# A minibinder against the DsbD N-terminal domain-containing protein

The target was the thiol:disulfide interchange protein DsbD N-terminal domain-containing protein from a Gemmatimonadota bacterium.

Target sequence: MRLIAALLLVATAACQGPGGRAGGAGRAPLVVFEAGPPLRLMAAPGVRINARLKPALELDGGMVLRFDSPYLTADSAYFAAPPTAALPSGPRRGTLRVSVCPSGERLCRSLEMTVAW

Starting binder: GPEFEVEAIDPDGTKLFALAASEADLATAFRLLRWVIRIRDREEGRRLVYRVFIRRASTGELVREFEMDADSLQ

The two are predicted to dock like this:
């Protein structure tokens, strides 16, 4: 009774279809979130983090932590060292938003991650 | 949203998080984690072994658990 159920499937275009473009950049992980003291964002090799749009972690309680570093590239557009934020004493869950700028691409992209520690 | 959440925890409780959009992206996530682990080993002055947990983002189901260090062949 239990084995017959499976065969009939639908081609789901869910399949994503389309998008798939150009360097599939949206699929590869580009940033690691380090949940230690301090909180720290580490971009993949060849990826820069936009310093003019500081990364933000919105905690479940509504507090927003900003990530920063005094070490910037010469044009002040990107962090030259991983940006950090102080470890919060409250909720340890939230949504991280960061603008990442892969080398070889003309545009930065917004990345959103739910994190919990 | 991503299909998998990847969490790595060092012996002192420091956690690293990465996402993988699909199963095909897990190898890239492991390579990125290993690269970060190498940086952290250098900062700590010693080799750290991380416990790695892979969870399905939609359900929280633990899919896999293993250990990783800077030299792992993942």
């Amino acid at each position: 009774m239990r084995l017959i159920a499976a065969l009939l499937l639908v081609a789901t275009a869910a399949c994503q279809g389309p998008g798939g473009r150009a360097g599939g950049a949206g699929r590869a992980p580009l940033v690691v979130f380090e949940a230690g003291p301090p909180l720290r964002l580490m971009a993949a090799p060849g990826v820069r983090i936009n310093a003019r749009l500081k990364p933000a972690l919105e905690l479940d309680g509504g507090m927003v932590l900003r990530f920063d570093s005094p070490y910037l590239t010469a044009d002040s557009a990107y962090f030259a060292a991983p940006p950090t934020a102080a470890l919060p004493s409250g909720p340890r869950r939230g949504t991280l938003r960061v603008s990442v700028c892969p080398s070889g691409e003309r545009l930065c992209r917004s990345l959103e991650m739910t994190v919990a520690w | 949203g991503p299909e998998f959440e990847v969490e790595a925890i060092d012996p002192d409780g420091t956690k690293l998080f990465a996402l993988a959009a699909s199963e095909a992206d897990l190898a890239t996530a492991f390579r990125l984690l290993r690269w970060v682990i190498r940086i952290r080993d250098r900062e700590e002055g010693r080799r750290l072994v991380y416990r790695v947990f892979i969870r399905r983002a939609s359900t929280g189901e633990l899919v896999r658990e293993f250990e990783m260090d800077a030299d792992s062949l993942q």

All structures and outcomes here were computed, and no affinity was measured.

## The helix face

The first mutant combined L32M and E43Y in the binder's first helix. Leu32 lay against the target's Pro29, Val31, Val32 and Ala44, and Glu43 formed a salt bridge with target Arg40. This form was predicted to grip the target far less tightly than the starting design. It could not be placed reliably on the target. Losing the charge pair may have mattered, as may exchanging a branched side chain for a floppier one.

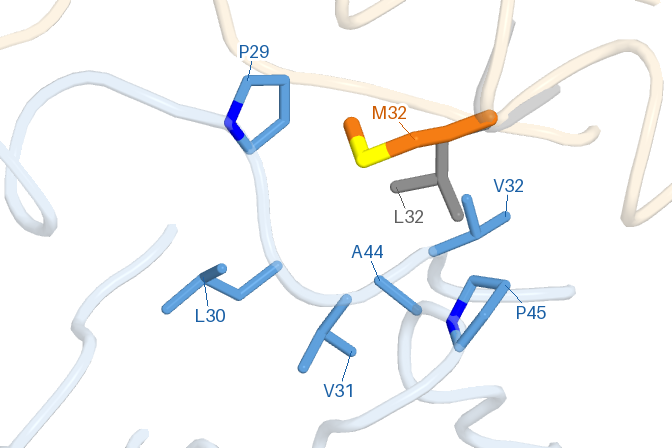
L32M near target Pro29, Val31, Val32 and Ala44, overlaid on the earlier pose, with the old side chain gray, the new one orange and target residues blue. Each close-up shows one of several predicted models, with close polar atoms joined by dashes; the discussion ignores those that don't recur across predictions.

R40H replaced the binder's own Arg40, which paired with target Glu34 while sitting close to the like-charged target Arg40. Following this replacement, the modelled complex showed severely impaired binding. Again no dependable arrangement emerged. Histidine is shorter and mostly neutral, so I inferred that the salt bridge was worth more than the nearby repulsion cost.

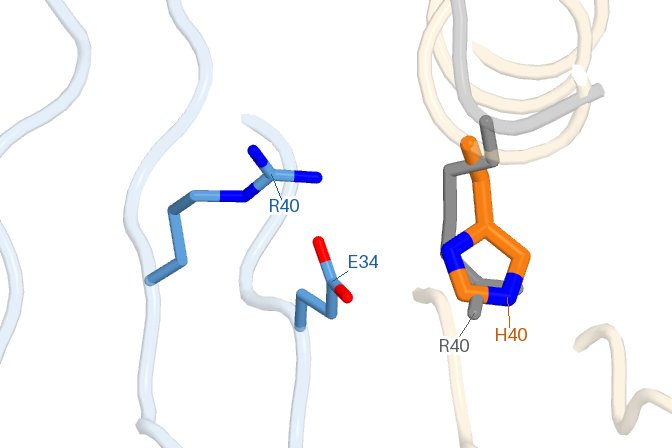
R40H overlaid on the earlier pose, beside target Glu34 and Arg40.

## The paired strand and its neighbours

F17M lay in the binder's second strand, where Phe17 made a backbone hydrogen bond to target Phe33 and rested its ring against Phe33 and Ala116. Predicted affinity went up sharply, and this mutant became the current lead. The binder settled differently, with Met17 keeping the hydrogen bond and the Phe33 contact but meeting Val115 instead of Ala116. A non-aromatic hydrophobic side chain probably fitted more easily beside the paired strands.

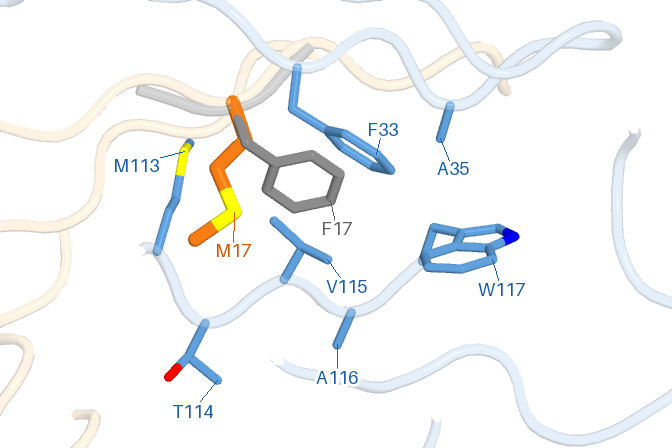
F17M among target Phe33, Val115 and Ala116.

Next came A21E, in the binder loop after that strand, with E67D in the fourth strand. Neither original residue touched the target consistently. The resulting form was predicted to grip more tightly, and both replacements were carried forward. Glu21 reached target Arg27, while Asp67 stayed out of contact. An acid beside an arginine is a plausible source of the gain, although no salt bridge was modelled and the replacements were not tested separately.

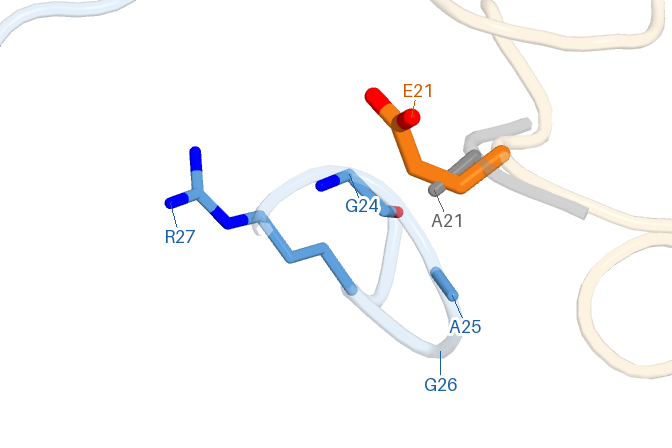
A21E beside target Gly26 and Arg27.

L16V shortened a binder strand residue that touched target Val32 and Glu34. Following L16V, predicted binding was badly impaired. Valine kept both neighbours, but the binder moved and its Leu33 lost touch with target Val32. Leucine's particular shape may have helped seat the strand and helix together on the target.

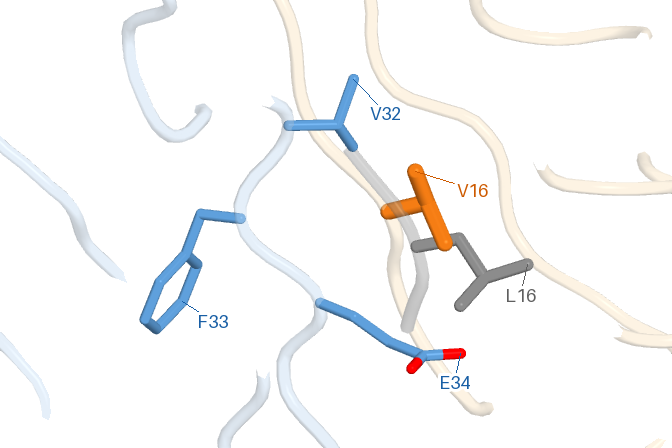
L16V next to target Val32 and Glu34.

L16K changed the same leucine, this time with E21G, which removed the binder side chain lying against target Arg27. Predicted affinity fell steeply. The strand pairing slipped by one residue: Lys16 took over the backbone bond to target Ala35 from Lys15, and Ala18 took over the bond to target Phe33 from Met17. Lys16 now met target Leu7 and Trp117, and Gly21 only grazed the stretch from Arg27 to Pro29. Perhaps lysine was a poor fit for the leucine's site, though the glycine could have contributed.

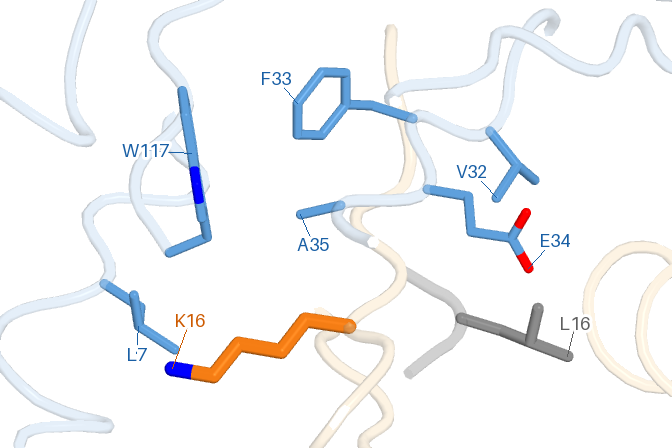
L16K with target Leu7, Val32, Glu34, Ala35 and Trp117.

A18K, E21S, L32M and R40V arrived together. In the current lead, Ala18 brushed target Val31, Val32 and Met113, and Glu21 met target Arg27. Binder Leu32 covered the target's Pro29, Val32 and Ala44, and binder Arg40 paired with target Glu34. This form was expected to grip far less tightly. Its position on the target was unresolved. Removing the arginine echoed R40H, but a lysine beside hydrophobic residues was another possible liability.

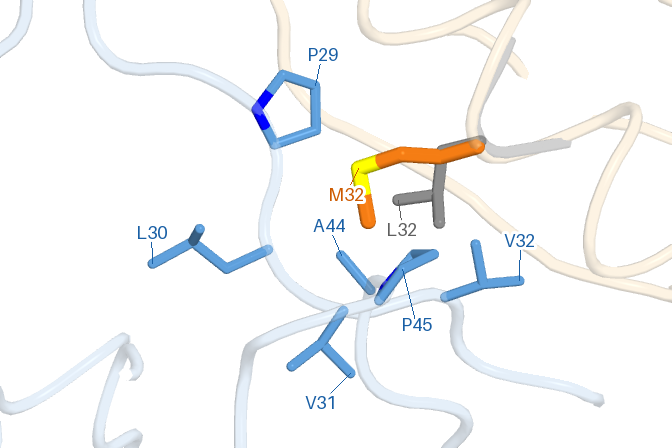
L32M overlaid on the earlier pose, near target Pro29, Val32 and Ala44.

Another mutant carried K15V, A18V, L19W and T28E. Binder Lys15 bonded through its backbone to target Ala35 and leaned on Trp117, while Ala18 made only its glancing contacts. Leu19 touched target Met113, and Thr28 touched target Pro29. Following these replacements, the complex showed greatly improved binding in the prediction, and this became the current lead.

Val15 and Glu28 kept their predecessors' contacts. Val18 now sat against target Pro29 and Val32, and Trp19 spread across target Phe33, Met113 and Val115, although binder Leu33 lost its contact with Val32. Fuller hydrophobic coverage, with valines that favor strand geometry, was a likely explanation, but no single replacement could be credited.

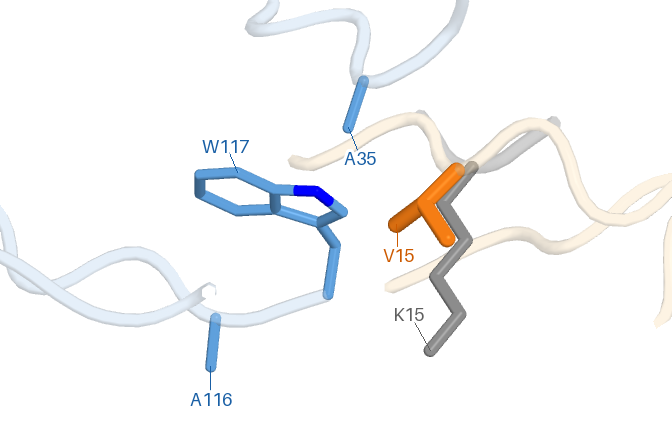
K15V beside target Ala35 and Trp117.

## The charged patch and the hydrophobic surfaces around it

T14D and E43A altered the binder's Thr14, which touched target Glu34, and Glu43, the partner of target Arg40. Predicted affinity went down. Neither new residue held a contact, and binder Ile39 came off target Met42. Trp19 gained a hydrogen bond to the backbone of target Thr114, apparently without compensating. Aspartate may have been repelled by Glu34, and alanine could not form the salt bridge.

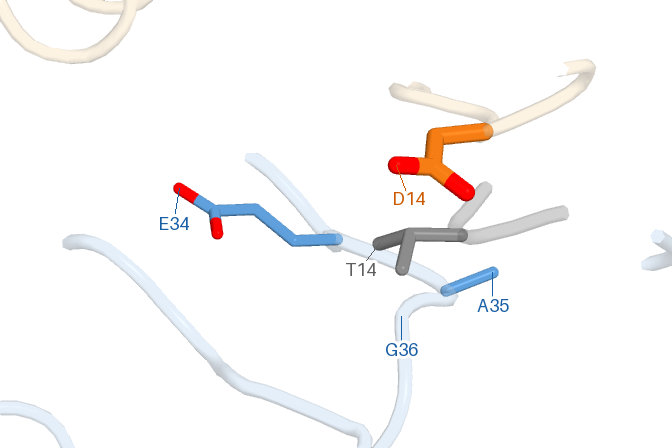
T14D near target Glu34, Ala35 and Gly36.

M17Y, W19Q, W35I and I39V changed both strand and helix. Binder Met17 and Trp19 shared target Phe33 and Val115, with Trp19 also reaching Met113. Trp35 rested on target Pro45, and Ile39 on target Met42. This form was predicted to grip less tightly. Tyr17, Ile35 and Val39 kept the same partners and binder Leu33 regained target Val32, but Gln19 retained only Met113. Reduced hydrophobic coverage seemed a likely cost, and the ring at position 17 may have added to it.

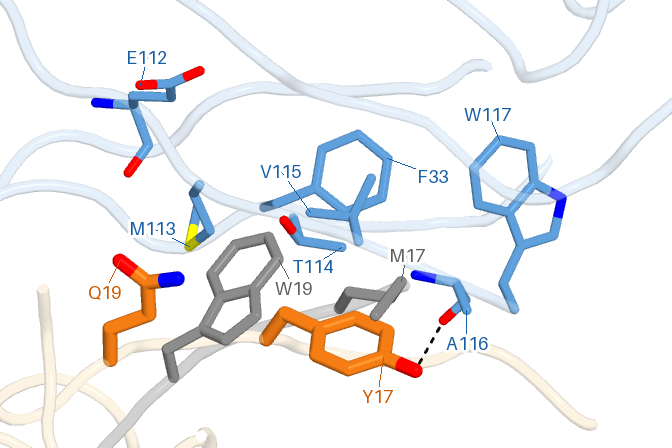
M17Y and W19Q facing target Phe33, Met113 and Val115.

The next mutant combined M17F, D25N, V36P and E43D. Binder Met17 lay against target Phe33 and Val115, and Asp25 skimmed target Gly26, Arg27 and Pro29. Val36 touched target Val32 and Met42, and Glu43 paired with target Arg40. Following these replacements, modelled binding was severely impaired. No trustworthy binding mode remained. Proline tends to break a helix, and phenylalanine reversed an earlier gain, so there was more than one likely cause.

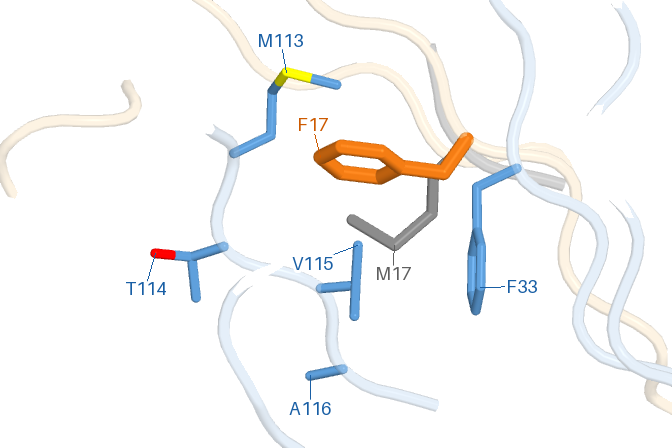
M17F overlaid on the earlier pose, near target Phe33, Val115 and Ala116.

L16F with R40S changed two binder residues that both met target Glu34, the leucine by simple contact and the arginine by its salt bridge. Predicted affinity dropped a long way. The binder repositioned, with Phe16 still against Glu34 and Ser40 out of contact. Like histidine and valine before it, serine could not supply a long, positive side chain, though the phenylalanine may have shared the blame.

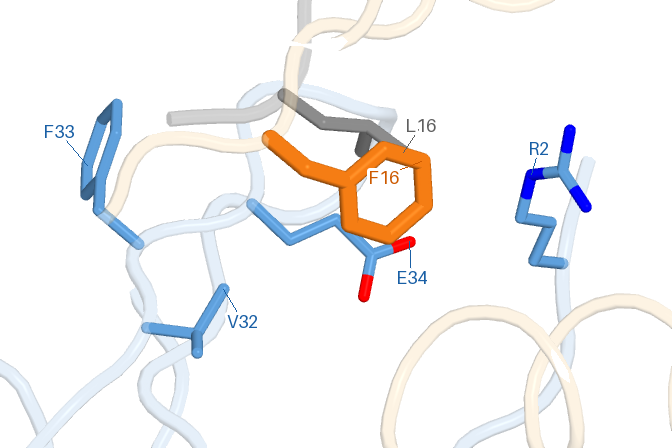
L16F beside target Val32, Phe33 and Glu34.

L16F was then paired with A29G, changing the binder leucine on target Glu34 and a helix alanine that only grazed target Pro29. This form was predicted to grip far less tightly. Phe16 added a contact with target Val32 and Gly29 stayed marginal, while binder Ile39 lost target Met42. With the arginine retained, suspicion fell on the ring's bulk, although glycine can also weaken a helix.

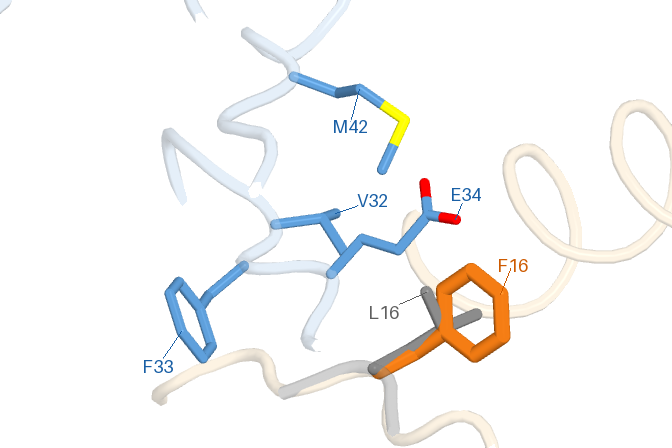
L16F with target Val32, Glu34 and Met42.

T14D, E21A, L32A and E43R were spread across the interface. Binder Thr14, Glu21 and Glu43 met target Glu34, Arg27 and Arg40, respectively, and Leu32 covered target Pro29, Val32 and Ala44. Following these replacements, predicted binding was greatly impaired.

Asp14 and Ala21 held no contacts, Ala32 touched only target Leu30, and binder Val18 and Glu28 both lost target Pro29. Arg43 found a salt bridge to target Glu34 but sat near the like-charged target Arg40. Binder Pro2 and Arg40 picked up contacts with target Met113 and Glu34, respectively. These gains probably could not offset the looser fit around Pro29.

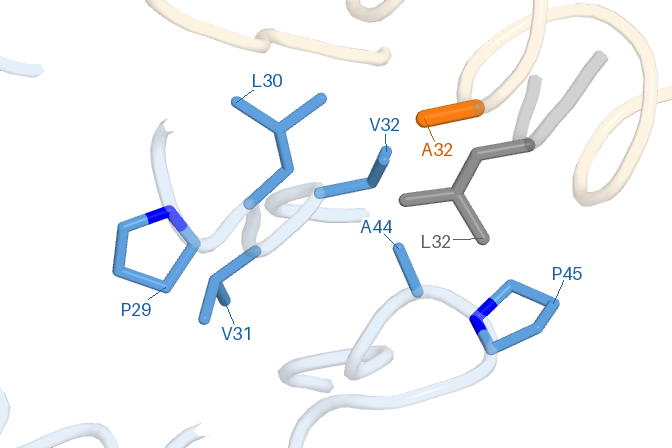
L32A among target Pro29, Leu30, Val32 and Ala44.

## Around Trp117, Phe33 and the Arg27 loop

V15T and E43K changed the binder valine that bonded to target Ala35 and touched Trp117, and the glutamate paired with target Arg40. Predicted affinity declined. Thr15 preserved the valine's interactions, whereas Lys43 made no lasting contact. The lost salt bridge was the more visible cause, but a more polar neighbour for Trp117 could also have counted.

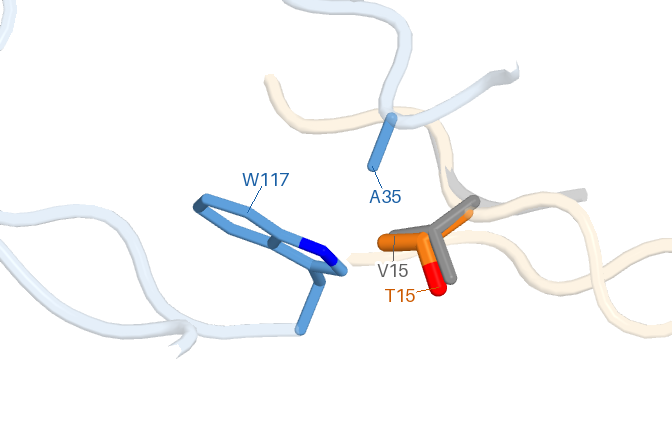
V15T beside target Ala35 and Trp117, with the old binder overlaid on the new pose.

M17I and A29E replaced the binder methionine against target Phe33 and Val115 and the alanine at the fringe of target Pro29. This form was predicted to grip about as tightly as the current lead, which was retained. Ile17 kept its backbone bond and side-chain contact with Phe33 but lost Val115. Glu29 settled against Pro29 as binder Val18 left it. Position 17 seemed to tolerate another aliphatic residue, unless opposing effects cancelled.

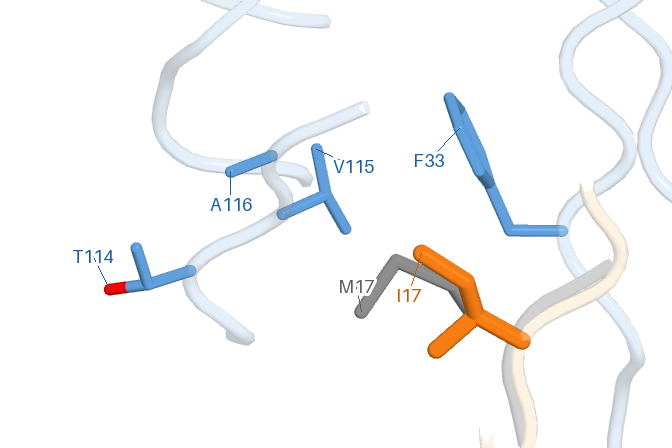
M17I beside target Phe33 and Val115.

D25N alone neutralized the binder aspartate that skimmed target Gly26, Arg27 and Pro29. Following D25N, modelled binding was essentially unchanged, and the current lead stood. Asn25 made a hydrogen bond to the backbone of Arg27, perhaps worth little at an edge where water competes. This also suggested that D25N had not driven the loss when it accompanied V36P.

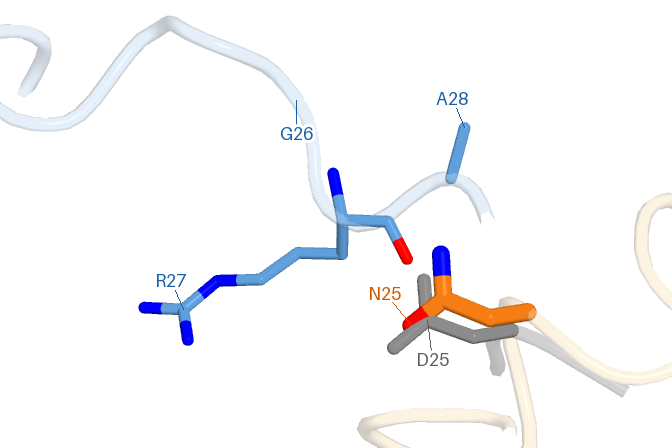
D25N next to target Gly26, Arg27 and Ala28.

V15Y and L16F put rings at adjacent binder positions, where Val15 met target Ala35 and Trp117 and Leu16 met target Glu34. Predicted affinity went down sharply. Tyr15 kept the valine's interactions and added target Phe33 and a hydrogen bond to the backbone of Ala116. Phe16 extended to target Val32 and Met42, and binder Asp25 bonded to the backbone of target Arg27. However, binder Met17 lost its side-chain contact with Phe33, and Ile39 lost Met42. The rings may have displaced neighbours that fitted better.

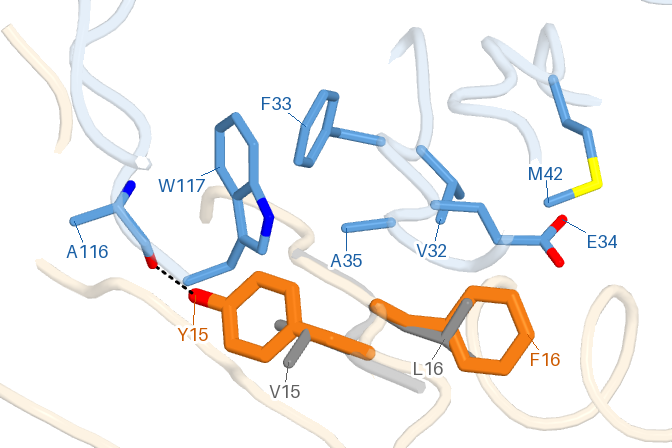
V15Y and L16F among target Val32, Phe33, Glu34, Met42, Ala116 and Trp117.

## What the target wants from a binder

The best design carried K15V, F17M, A18V, L19W, A21E, T28E and E67D. Its interface was modelled with confidence, and it was predicted to bind far better than the starting design.

Final binder: GPEFEVEAIDPDGTVLMVWAESEADLAEAFRLLRWVIRIRDREEGRRLVYRVFIRRASTGELVREFDMDADSLQ

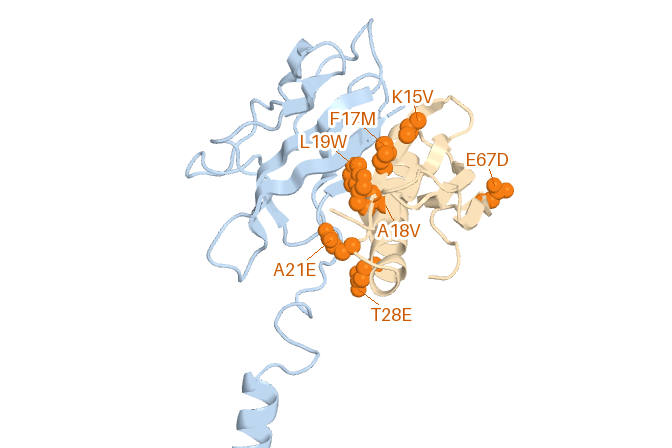
The final complex, with the target pale blue, the binder pale orange and side chains that differ from the start as orange spheres.

The predictions favored a binder strand paired through positions 15 and 17 with the backbone of target Ala35 and Phe33. Position 17 suited methionine, with isoleucine apparently tolerated. Valines at 15 and 18 and tryptophan at 19, favored as a group, covered target Trp117, Pro29, Val32 and the surface formed by Phe33, Met113 and Val115. Position 16 preferred leucine: valine alone caused a large predicted loss, as did every mutant containing lysine or phenylalanine there.

On the binder's helix, the favored designs kept hydrophobic Leu32, Trp35, Val36 and Ile39 over the target's Pro29, Val32, Met42, Ala44 and Pro45. They also kept complementary charges, with binder Arg40 facing target Glu34 and binder Glu43 facing target Arg40. The evidence for the arginine was firmer, since Glu43 never changed alone. Glutamate at binder position 21 appeared useful beside target Arg27, while position 25 accepted aspartate or asparagine.

The predictions argued against breaking either salt bridge or putting rings at binder positions 16 and 17. More tentatively, they disfavored an acid at 14, smaller side chains at 19 and 32, and proline or glycine within the helix. Extra contacts were no guarantee of better predicted binding, especially when they came at the expense of existing ones.